Interviewer: How does a small protein grip a site where oily side chains lie among charged and polar groups, many of them on loops? That is the problem posed by this DUF2255 family protein from Micrococcales.

The target is: MSDVGGGSSGRTRWTGPELGAFQAAFSLHLTAGASGPDAPEVEIGMVVSGGEVYVRAQRGIASQWYRASKRHGSGRVRLGDVSFDVLLSDAAPSALPAIDDAYRRKYGGLASFGPGARAATLRLDPRRPAGAI

The starting minibinder, 93 residues long, is: MLDFTGLSKEEKKEVIEKAIKDLRNGASEDDVYFVLLSVLASAKDQEEFYEIASEIAKVLEKELEGDPELPYRFYSKMEGLEFREMVARFGNQ

Designer: It has to cover the oily surface while giving buried polar groups a partner. All structures and outcomes here are computed predictions, plausible but not verified by measurement. Each design is compared with the reference, the best so far, beginning with the starting sequence.

Interviewer: Take G91L. This binder loop glycine only grazes the target's Y107, G108 and L110.

Designer: Predicted binding is greatly reduced, and the binder has no reliable placement. Leucine may crowd the site, or the loop may need glycine's backbone freedom.

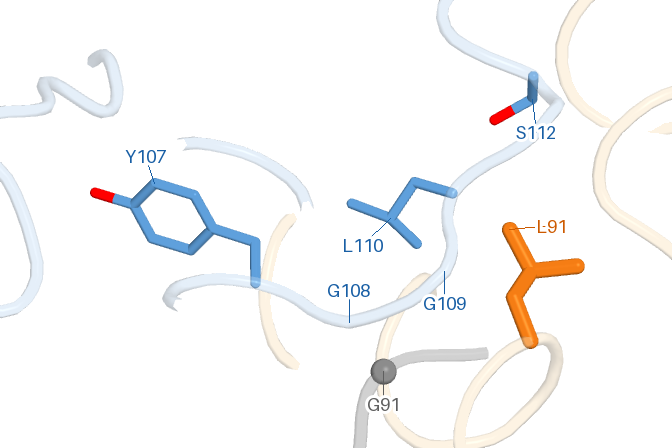
G91L laid onto the reference pose near target Y107, G108 and L110, with the old side chain gray, the new one orange and target residues blue. Throughout, dashed lines are the polar contacts of just the one model drawn; the discussion ignores those that don't recur across predictions.

Interviewer: What about R84G? On binder helix 4, R84 lies against target F26 and E43 and forms a salt bridge with the latter.

Designer: That design ranks far lower, with an uncertain pose. Glycine offers neither charge nor a side chain to pack, which probably explains the drop.

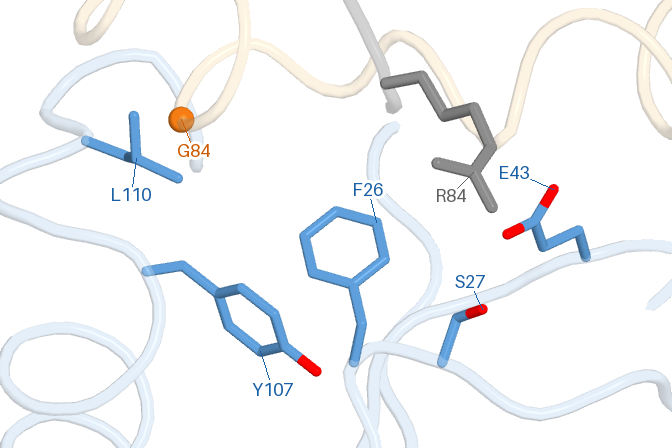
R84G laid onto the reference pose, with target F26, S27 and E43.

Interviewer: F49T changes a helix 3 residue that has no lasting contact with the target.

Designer: It comes out behind in the prediction, with no clear binding geometry. Contacts don't explain this, though the ring may support the binder's own fold.

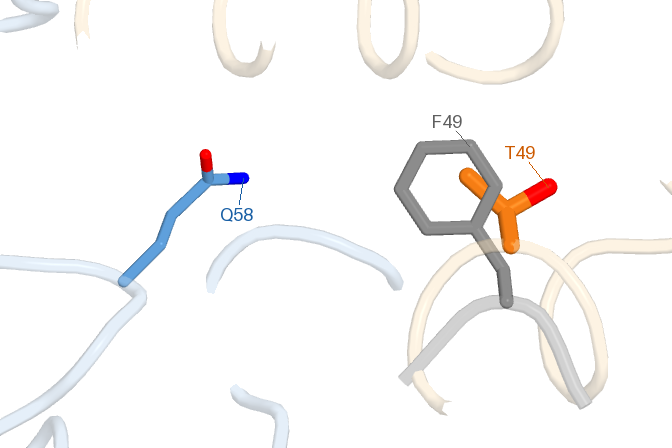
F49T, shown with target Q58.

Interviewer: How does R84K fare, putting another positive residue where arginine meets target F26 and E43?

Designer: Predicted affinity is much lower, and the placement is doubtful. Since glycine and lysine both fall short, the site seems to need arginine's flat, hydrogen-bonding head as well as its charge.

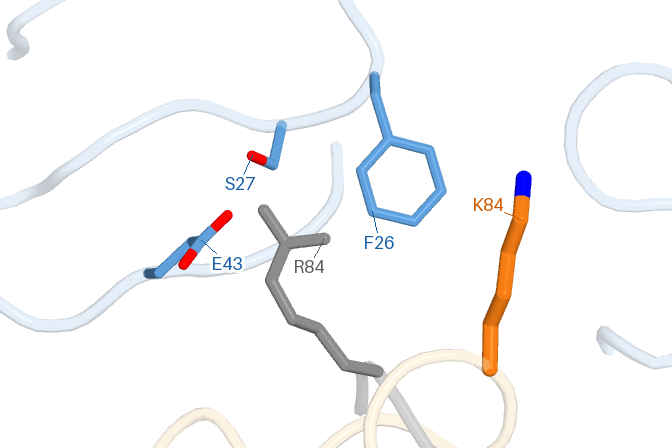
R84K beside target F26, S27 and E43.

Interviewer: And G80K, where a helix 4 glycine just brushes target V42 and E43?

Designer: It falls far behind in the prediction and yields no dependable pose. Glycine probably lets the helix approach closely, leaving little room for lysine.

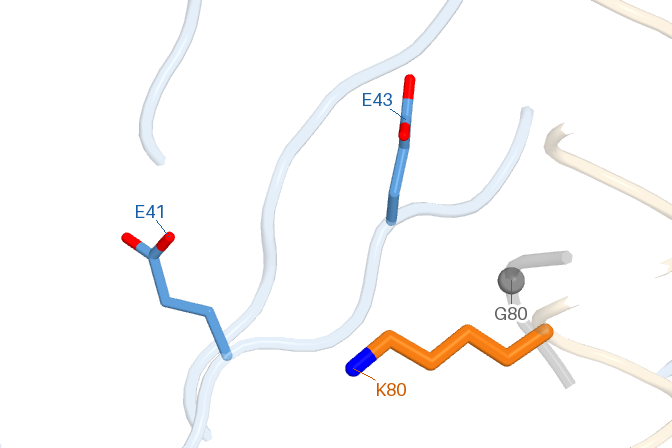
G80K with target E41 and E43.

Interviewer: E79Q alters a glutamate that rests on target R59 and hydrogen-bonds to S63 and W65.

Designer: Predicted binding is reduced, and the new contacts are uncertain. Glutamine is nearly the same size, so the negative charge or the paired acceptor oxygens likely matter.

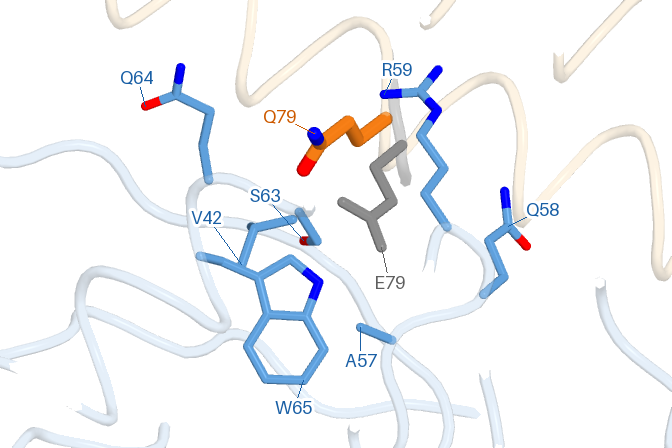
E79Q among target R59, S63, Q64 and W65.

Interviewer: What happens with F83V? The binder's ring sits against target F26, G45 and Y107.

Designer: The design ranks much lower, without a convincing placement. Valine is probably too short to span that patch.

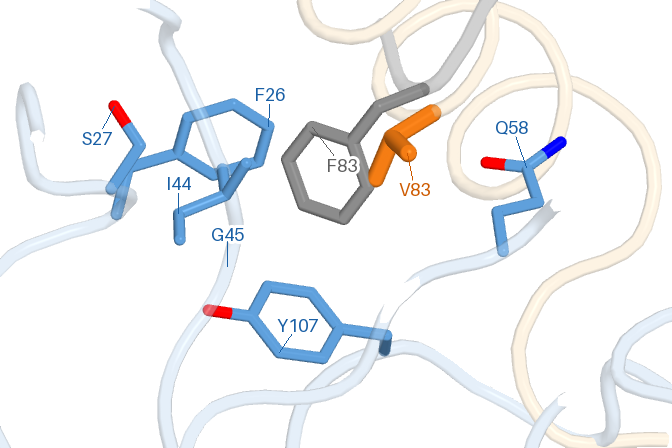
F83V laid onto the reference pose, with target F26, G45 and Y107.

Interviewer: F83L gives those same target residues leucine in place of the ring.

Designer: Predicted affinity is again far lower, and the pose is unresolved. Being oily and longer than valine is apparently insufficient, which suggests that shape matters.

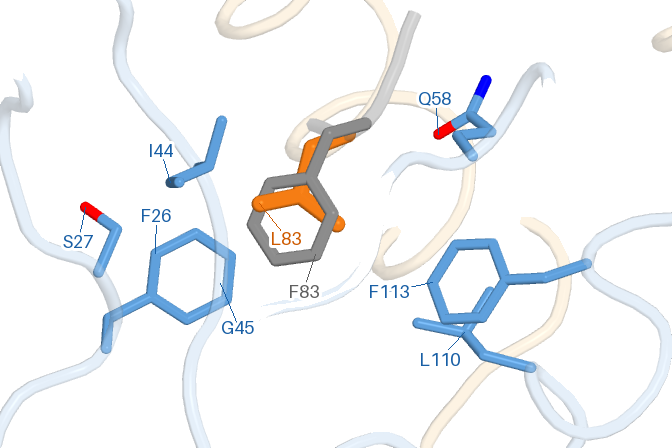
F83L near target F26, I44 and G45.

Interviewer: And F83Q, with a polar side chain facing that patch?

Designer: Predicted binding is sharply reduced, with no trustworthy arrangement. An amide likely replaces the ring's packing poorly and is costly to take out of water.

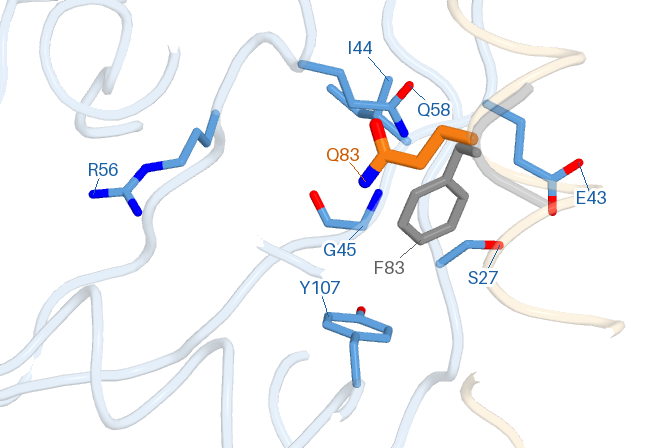
F83Q with target I44, G45, Q58 and Y107.

Interviewer: A57V enlarges a helix 3 alanine that touches target R59.

Designer: Predicted binding is essentially unchanged. Valine also touches R59, and its extra carbons seem to add little. The starting sequence remains the reference.

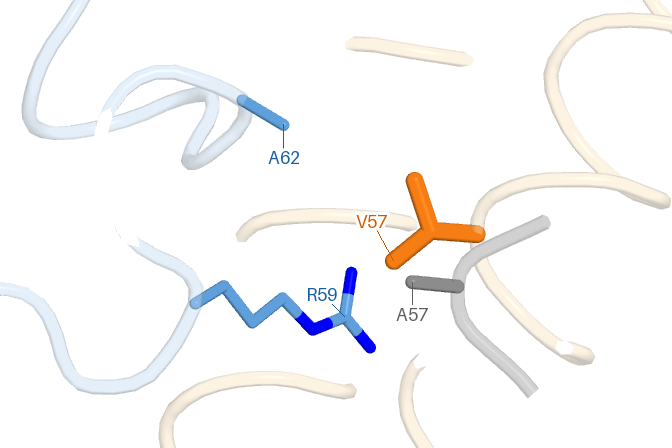
A57V beside target R59 and A62.

Interviewer: P71L replaces a helix 4 proline that makes no consistent target contact.

Designer: This comes out far ahead in the prediction and becomes the reference. L71 settles against target Q64, and binder F83 gains contact with target F113. The added packing may be responsible, and removing proline may also change how the helix sits.

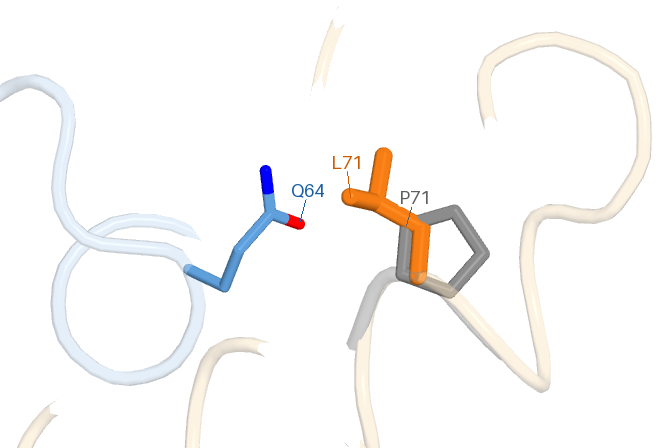
P71L next to target Q64.

Interviewer: With L71 in place, what does Y75S do? The tyrosine leans on target R59, S63 and Q64.

Designer: Predicted affinity is higher, so the swap is carried forward. Serine keeps only the Q64 contact, but binder E61 now hydrogen-bonds to target Q64 and forms a salt bridge with R67. Binder Q46 also reaches target L110. Removing the bulky ring may let the surrounding surfaces fit better.

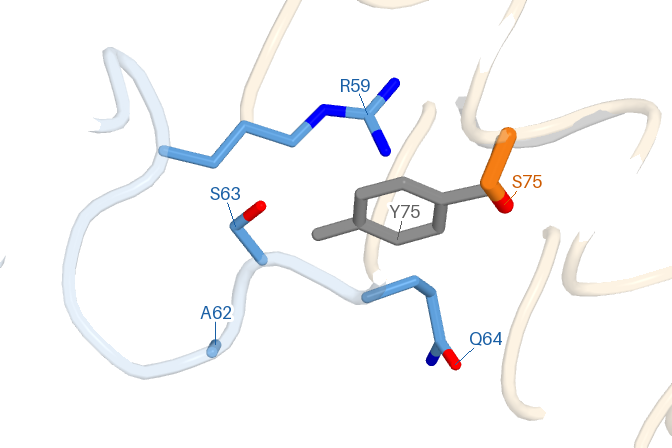
Y75S with target R59, S63 and Q64.

Interviewer: E82A swaps a glutamate that forms a salt bridge with target R59.

Designer: It ranks lower than the reference. Alanine makes no persistent contact, and packing is lost between binder Y72, S75 and E79 and target W65, Q64 and R59, respectively. The bridge probably steadies this stretch of helix.

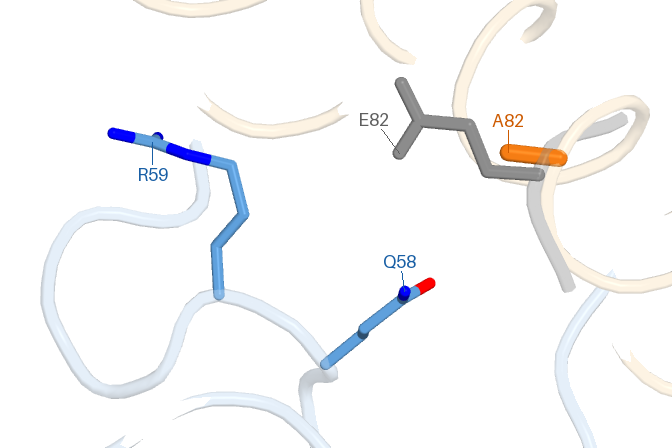
E82A near target Q58 and R59.

Interviewer: What about A53Q? That helix 3 alanine scarcely reaches target R59.

Designer: Predicted binding is improved, making this the reference. Q53 lies against target Q58 and R59. Binder Q46 gains a hydrogen bond to the backbone of target G109, while binder E79 gains one to the backbone of target Q64 and packs against S63. Binder Q46 and Y72 give up packing with target L110 and W65, respectively. Glutamine's length likely fills a gap while suiting its polar neighbors.

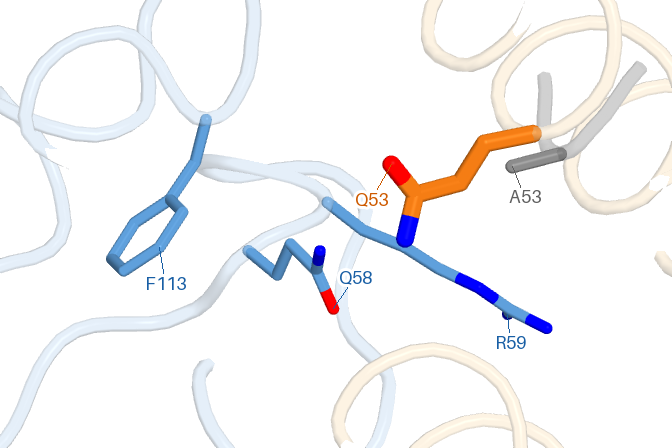
A53Q with target Q58, R59 and F113.

Interviewer: L71F puts a ring where leucine meets target Q64.

Designer: That design comes out behind in the prediction, so leucine stays. F71 still touches Q64, and binder N92 adds contact with target Y107, so the contacts don't account for the decline. Leucine may simply fit better.

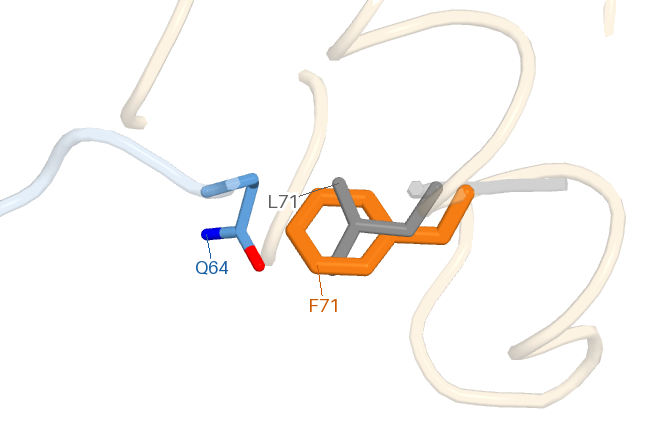
L71F beside target Q64.

Interviewer: And F83I? In this reference, F83 nestles among target F26, S27, I44, G45 and Y107, and its backbone hydrogen-bonds to target Q58.

Designer: Predicted affinity is far lower. Isoleucine packs only against target I44 and Q58. Binder Q46 and E79 lose their hydrogen bonds to the target backbone, and Q53 parts from target R59. A branched side chain apparently cannot fill the ring's space, which may unsettle the wider interface.

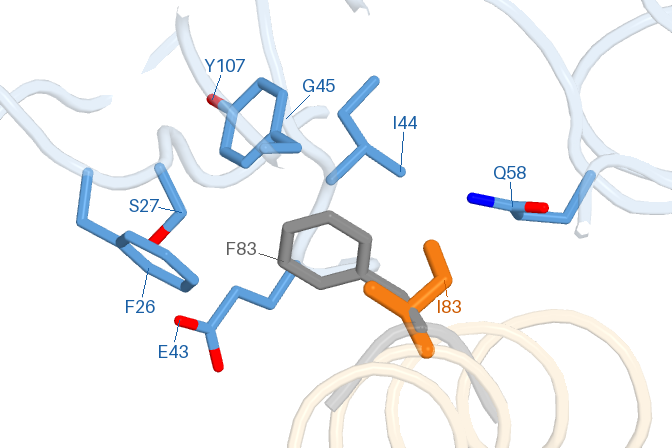
F83I among target F26, I44, Q58 and Y107.

Interviewer: F83T puts threonine in place of that same ring and its contacts.

Designer: It ranks far lower. Threonine only skims target E43, and binder Q53 again loses target R59. A small polar group probably leaves the patch largely uncovered.

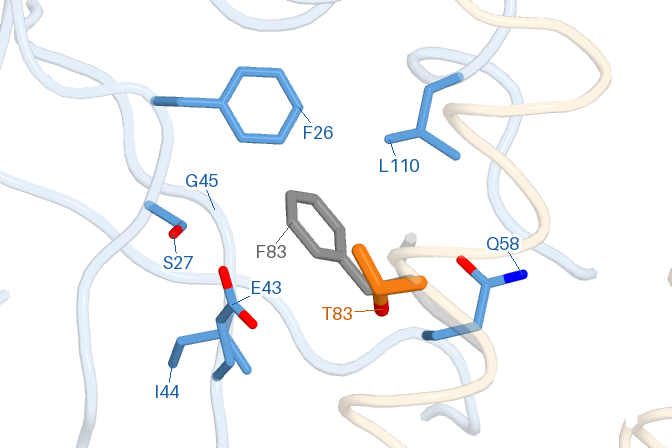
F83T with target F26, E43, I44 and G45.

Interviewer: Which design is best overall?

Designer: P71L+Y75S+A53Q, which comes out far ahead of the start in the prediction and has a confidently modelled interface.

Its sequence is: MLDFTGLSKEEKKEVIEKAIKDLRNGASEDDVYFVLLSVLASAKDQEEFYEIQSEIAKVLEKELEGDPELLYRFSSKMEGLEFREMVARFGNQ

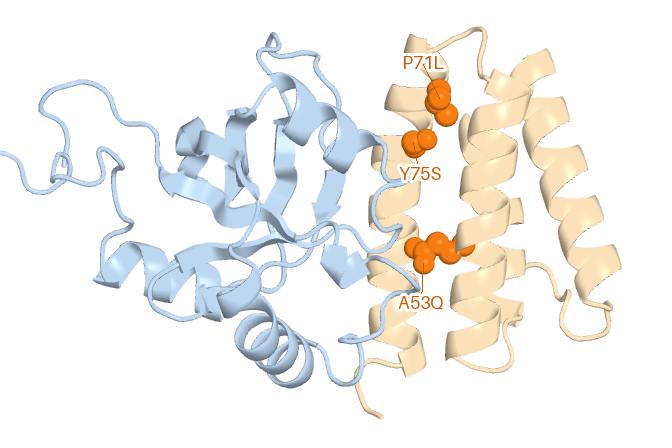
The whole final complex, with the target pale blue, the binder pale orange and the side chains of P71L+Y75S+A53Q as orange spheres.

Interviewer: So what does this target want from a binder?

Designer: The predictions favor an interface carried by helix 4, with phenylalanine at binder position 83 against target F26, I44, G45 and Y107. Aliphatic and polar replacements all rank far lower, while other aromatics are untested. Binder M86 and V87 extend the oily contact to target L110, though no swap tests them.

Around that center, the favored charges are arginine at 84 for target E43 and glutamates at 79 and 82 for target R59, with E79 also hydrogen-bonding to target S63 and W65. Near target Q64, leucine is preferred at binder position 71 and a small serine at 75. On helix 3, glutamine at 53 reaches target Q58 and R59, while position 57 accepts alanine or valine.

The predictions argue against putting long side chains on binder glycines 80 and 91, trading F49 for threonine, or treating lysine at 84 and glutamine at 79 as equivalents of the residues they resemble.